# A minibinder on the helices of FlgN

A lysine stands out in this site on the FlgN protein: amid largely hydrophobic helical surfaces, it hydrogen-bonded to both the backbone and a side chain of a 64-residue minibinder. The structures described here were predicted, and every effect rests on a computed assessment of the interface, with nothing measured.

Target sequence: MNAMSRSANPAASRALTTCIGRLEELVDQESEALSHNQPIDLQEFNHRKSRALLELSRMARAVPAENISTDARIGIIRLREKLQRNQDLLKTHISAVQTVAGLIAKAMSDAESDGTYSVPLGARV

Starting binder: DFMLKKGLLITQTLLSLLKVDMNPGEVSEAEKRQLRRNYRAVRRIKRALGMSDPADEEDDEEED

That lysine, target Lys49, met Gly7 and Thr11 on the binder's first helix. Toward the start of this helix, Leu4 and Leu8 lay against target Ile94 and its neighbours. Farther along, Leu14, Leu15, Leu17 and Leu18 covered a surface that included target Leu53, Leu56, Ile76 and Leu83. The binder's second helix ran alongside, near target Leu54 and Ser57. Each trial was built on the running best and compared with it.

## The ends of the first helix

Asp21→Met produced tighter predicted binding. Near the far end of the first helix, the aspartate had formed a salt bridge with target Arg80. Methionine gave that up and settled against target Leu16, Leu56 and Ala60, while binder Met22 and Pro24 picked up target Ile76 and Ala65. Covering this nonpolar patch probably outweighed the lost ion pair and a few contacts shed elsewhere. Met21 was carried forward.

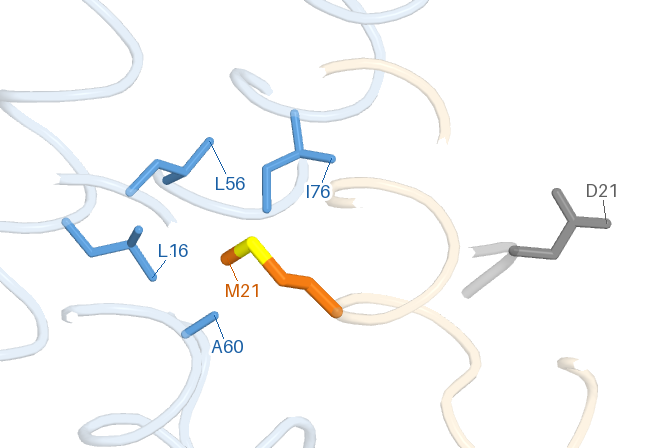
Asp21→Met, with the old binder laid onto the new pose, showing the old side chain in gray, the new in orange, and target Leu16, Leu56, Ala60 and Ile76 in blue. Only one of the repeated predictions is pictured each time, with dashes for its possible hydrogen bonds; only those that persist from model to model count as bonds in the text.

Variant Leu17→Thr/Leu18→Tyr behaved as a compromised binder in the prediction. Leu17 had touched target Leu53, Leu56 and Ser57, and threonine kept only Leu56. Leu18 had touched target Ile76, Leu79 and Arg80, and tyrosine kept only Ile76. Both edits thinned the hydrophobic packing, so this trial could not apportion the blame. The leucines stayed.

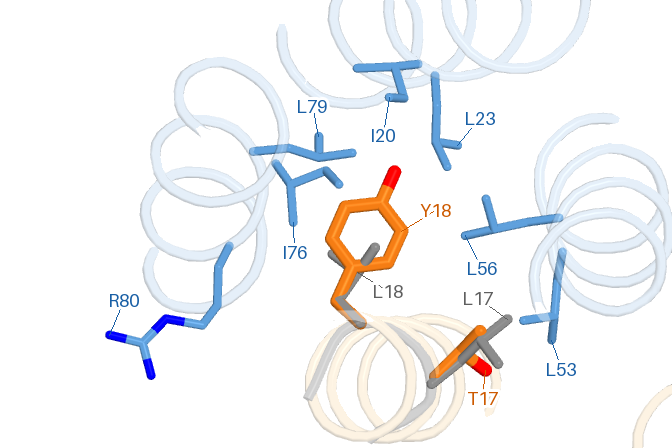
Leu17→Thr/Leu18→Tyr among target Leu53, Leu56, Ile76, Leu79 and Arg80.

As far as predicted binding went, Asp1→Phe was detrimental. At the binder's N-terminus, aspartate had rested on target Val97, and phenylalanine extended to Ile94 and Gln98 as well. The broader contact did not explain the loss, and Asp1 was retained.

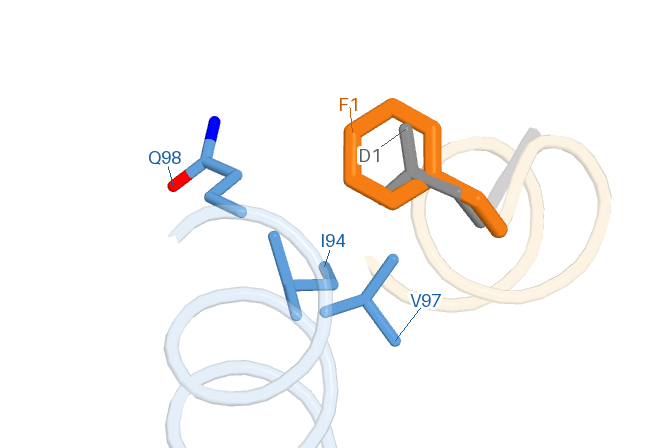
Asp1→Phe beside target Ile94, Val97 and Gln98.

## The margins of the interface

The Met51→Ile/Asp56→Leu variant was modelled as about as good a binder as the running best. In the loop after the second helix, Met51 had leaned on target His47, whereas isoleucine only grazed Gln43. In the third helix, Asp56 had brushed target Leu54, and leucine found no consistent partner. These peripheral contacts apparently counted for little, and neither edit was kept.

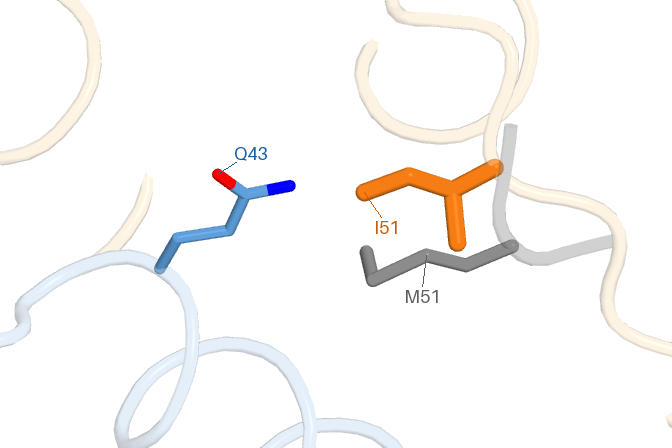
Met51→Ile near target Gln43, with the old binder superposed on the new pose.

The Leu4→Tyr variant was predicted to bind about as strongly as the running best. Early in the first helix, tyrosine met the same target residues as leucine, namely Leu42, His93 and Ile94, while binder Val42 lost target Ser50. There seemed to be room for a ring but no reward for it, and Leu4 remained.

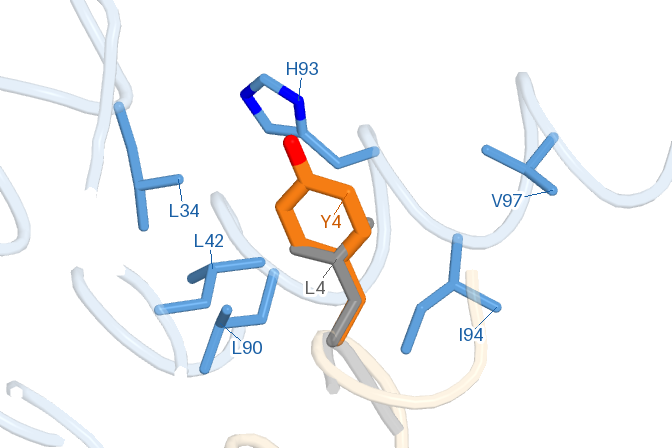
Leu4→Tyr with target Leu42, His93, Ile94 and their neighbours.

## The second helix

For Val42→Gln, we'd expect weaker binding than the running best's. Valine had sat against target Ser50 and Leu53. Glutamine hydrogen-bonded to Ser50 but left Leu53, as did binder Leu17 amid other shifts. A flexible amide must shed water to make such a bond, which probably made it a poor exchange for compact nonpolar packing. Val42 stayed.

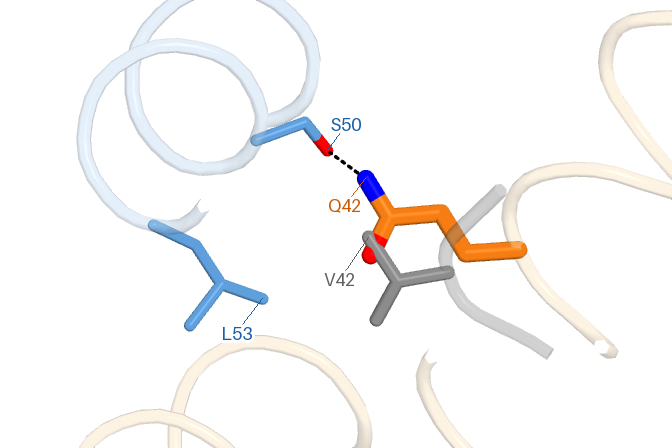
Val42→Gln opposite target Ser50 and Leu53.

Tyr39→Ile produced much tighter predicted binding. Tyrosine had lain across target Leu53, Leu54 and Ser57, while isoleucine only skimmed the last two. Elsewhere, binder Met21 gained target Ile68, and binder Lys46 gained target Arg51. My inference is that a smaller, still hydrophobic side chain let the helices seat better, since its own contacts hardly accounted for so large a gain. Ile39 joined Met21 in the running best.

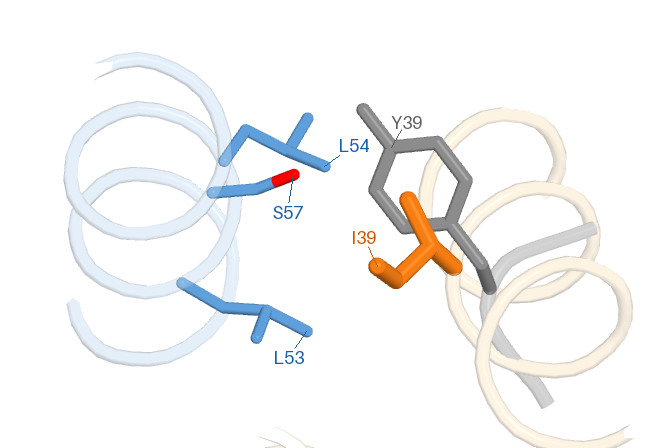
Tyr39→Ile alongside target Leu53, Leu54 and Ser57.

## The hydrophobic face of the first helix

Variant Leu4→Phe behaved in the prediction as roughly equivalent to the running best. The ring kept leucine's contacts with target Leu42, His93 and Ile94 and added Val97, while binder Lys46 and Leu49 lost target Arg51 and Gln43. As with tyrosine, extra bulk seemed merely tolerated, and the edit was set aside.

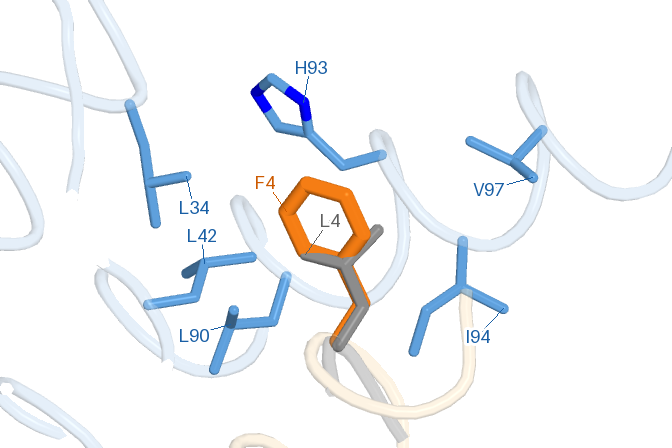
Leu4→Phe among target Leu42, His93, Ile94 and Val97.

For predicted binding, Leu18→Arg was severely detrimental. Leucine had nestled against target Ile76, Leu79 and Arg80. The variant could not be placed reliably on the target, so there were no new contacts to interpret. A positive charge would plausibly be costly in a nonpolar recess next to another arginine. Leu18 was retained.

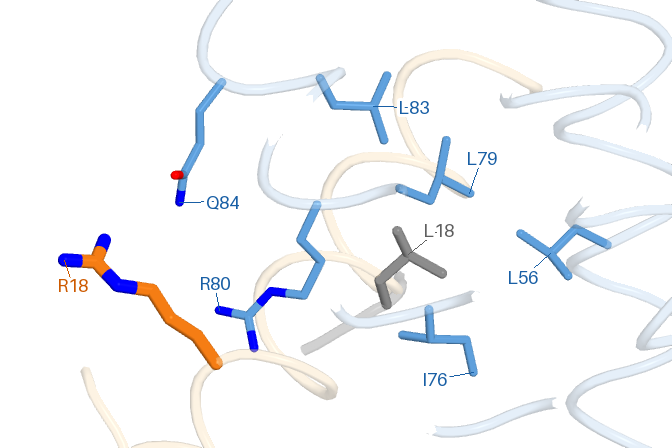
Leu18→Arg, with the variant laid onto the earlier design's pose, near target Ile76, Leu79 and Arg80.

The Leu8→Gln/Leu17→Phe variant was computed to be about as good a binder as the running best. Gln8 kept target Ile94 but let go of Gln87 and Lys91, while Phe17 added target Leu53 and Ala60 to Leu56 and Ser57. Binder Gln12 lost its hydrogen bond to target Gln87, and Met21 traded target Leu16 and Leu56 for Ile76. Gains and losses may have cancelled, though the pairing left that open. Neither edit was carried forward.

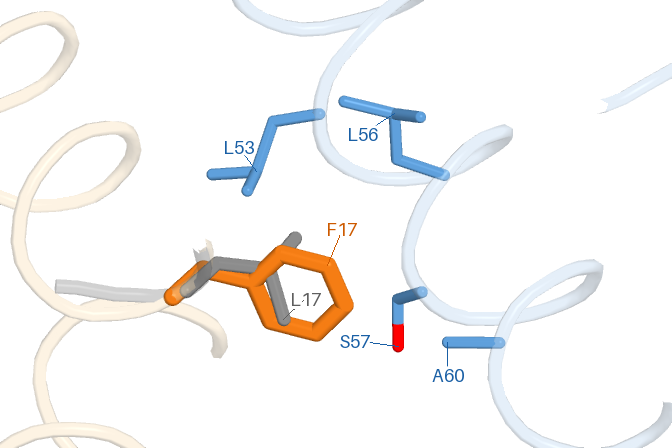
Leu17→Phe with target Leu53, Leu56, Ser57 and Ala60.

The Met21→Trp variant was predicted to bind about as strongly as the running best. Tryptophan retained target Leu16, Ala60 and Ile68, exchanged Leu56 for Ala65 and Ile76, and hydrogen-bonded to the backbone of target Val63. Other contacts lapsed, including binder Pro24's with Ala65. The patch appeared to accept either large hydrophobic residue, and Met21 stayed.

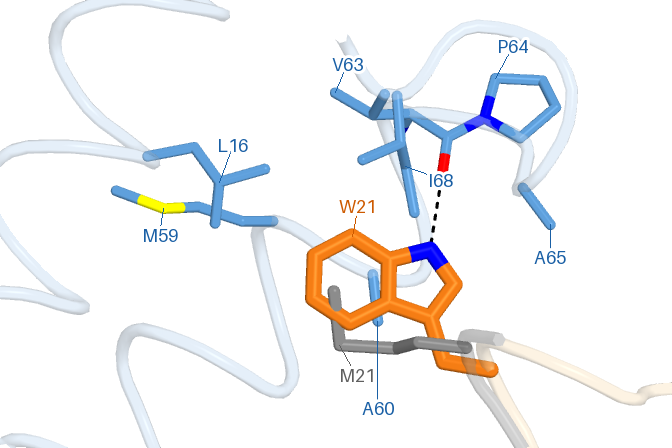
Met21→Trp amid target Leu16, Ala60, Val63, Ala65 and Ile68.

## The connecting loop and the acidic tail

For Asn23→Met, we'd expect binding on par with the running best's. From the loop after the first helix, both side chains made only glancing contact with target Arg80. Methionine presumably had little surface to bury there, and it was not adopted.

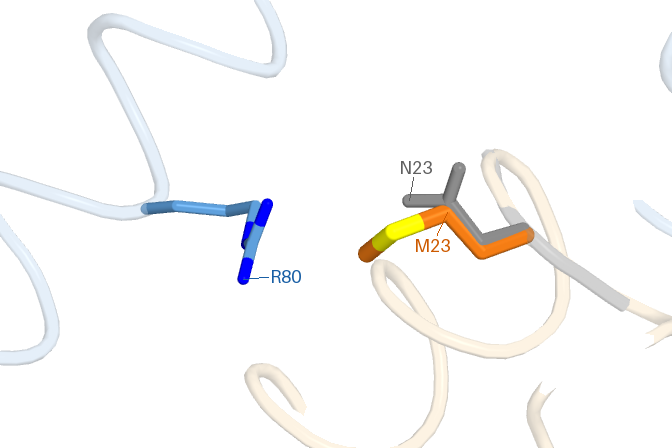
Asn23→Met near target Arg80.

Asp59→Ser left predicted binding essentially unaltered. The aspartate, in the third helix, had formed a salt bridge with target Arg58, whereas serine just brushed Arg61. Ion pairs at an interface's edge are often screened by water, which may be why this one was dispensable. The running best kept Asp59.

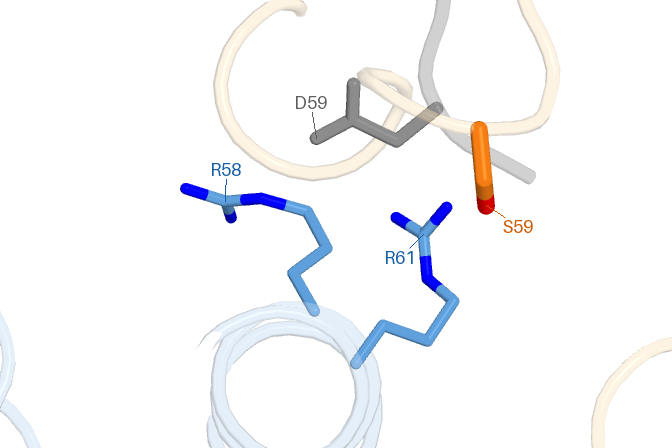
Asp59→Ser beside target Arg58 and Arg61.

## Across the two main helices

Variant Leu4→Phe/Leu18→Trp behaved as a badly compromised binder in the prediction. Phe4 again added target Val97. Trp18 touched target Ile76 and Arg80 and hydrogen-bonded to the Ile76 backbone, but lost Leu79, and binder Leu15 came off Arg80. Because Leu4→Phe alone had been neutral on the same background, the tryptophan was the likely cause, perhaps too bulky to sit where leucine had. Both edits were dropped.

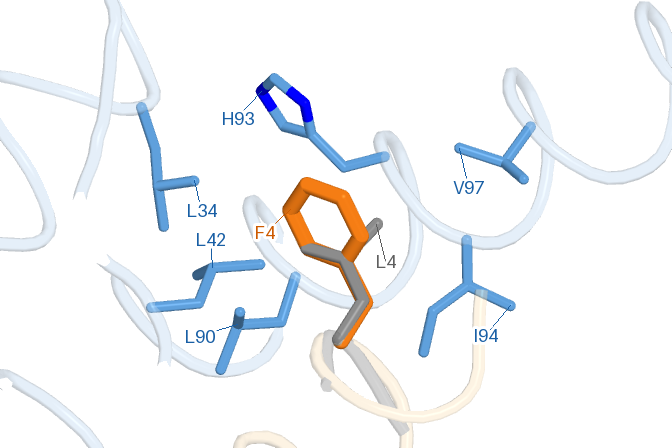
Leu4→Phe, one edit of the pair, with target Leu42, His93, Ile94 and Val97.

As far as modelled binding went, Ile39→Asn was strongly detrimental. Isoleucine had lightly touched target Leu54 and Ser57, and asparagine was just as loosely engaged with Leu53 and Ser57, while binder Lys46 lost target Arg51. That contact had also lapsed in neutral trials, so it explained little. Being smaller than tyrosine was evidently insufficient; asparagine's polarity or poor helix propensity may have unsettled the second helix. Ile39 remained.

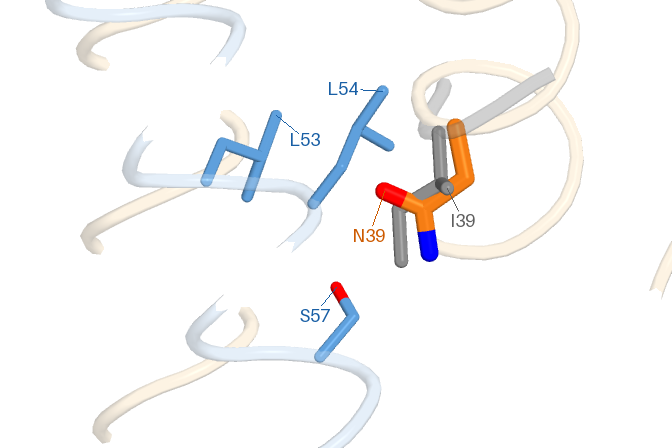
Ile39→Asn opposite target Leu53, Leu54 and Ser57.

The Lys5→Glu/Lys46→Arg variant was predicted to be a better binder than the running best. Glu5 touched target Ile94 as lysine had. On the second helix, Arg46 kept target Arg51 and Leu54 and added hydrogen bonds to Ser50 and the backbone of His47, although binder Leu49 lost target Gln43. The guanidinium's bonds offered a tempting explanation, but Glu5 also changed the charge near a target surface rich in basic residues. Neither edit was tested alone, and both were carried forward.

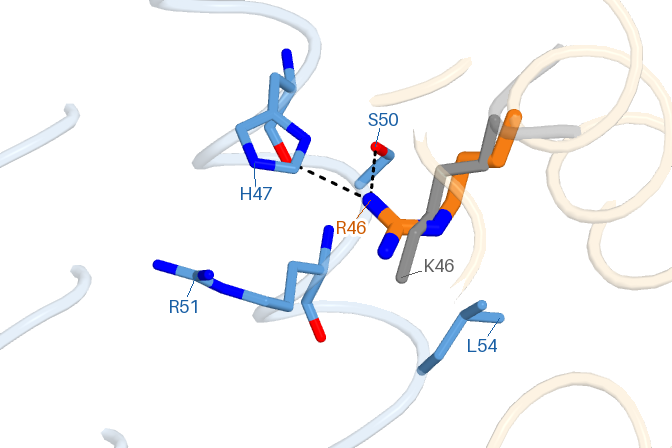
Lys46→Arg with target His47, Ser50, Arg51 and Leu54.

The Leu18→Tyr variant was predicted to bind less strongly than the running best. Tyrosine held target Ile76 and Arg80 but lost Leu79, as tryptophan had. Binder Gln12, Leu15 and Met21 also gave up packing against target Gln87, Arg80 and Ile68, respectively, suggesting that the ring disturbed the fit along the helix. Leu18 was kept.

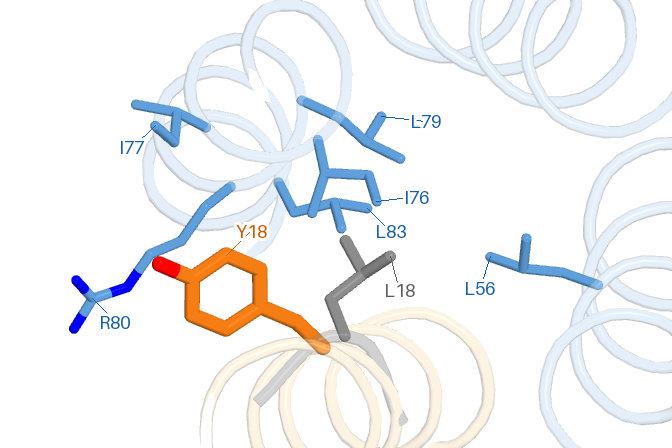
Leu18→Tyr among target Leu56, Ile76, Leu79, Arg80 and Leu83.

## The whole interface

The overall best design carried Lys5→Glu/Asp21→Met/Tyr39→Ile/Lys46→Arg. It was predicted to bind far better than the start, and its interface was modelled with confidence.

Final binder: DFMLEKGLLITQTLLSLLKVMMNPGEVSEAEKRQLRRNIRAVRRIRRALGMSDPADEEDDEEED

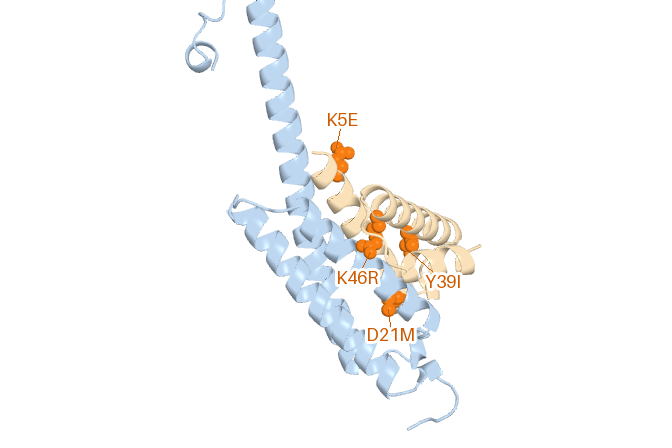
The final complex, with the target pale blue, the binder pale orange and the side chains that differ from the start as orange spheres.

The predictions favored a first helix with a continuous hydrophobic face. Binder Leu18, against target Ile76, Leu79 and Arg80, looked especially demanding, since every variant with an aromatic or charged residue there fared worse. Position 21 favored a large hydrophobic side chain, methionine or tryptophan, reaching target Leu16 and Ala60, while position 4 accepted leucine, phenylalanine or tyrosine. Binder Gly7 and Thr11 at target Lys49, together with binder Leu14 and Leu15, held their places in the final model but were never varied.

On the second helix, the predictions preferred compact nonpolar residues, isoleucine at 39 and valine at 42, and they favored Arg46 in combination with Glu5 on the first. Edits in the connecting loops and acidic tail made little difference. The things to avoid were bulk or charge at 18, aspartate at 21, tyrosine or asparagine at 39, glutamine at 42 and phenylalanine at the N-terminus.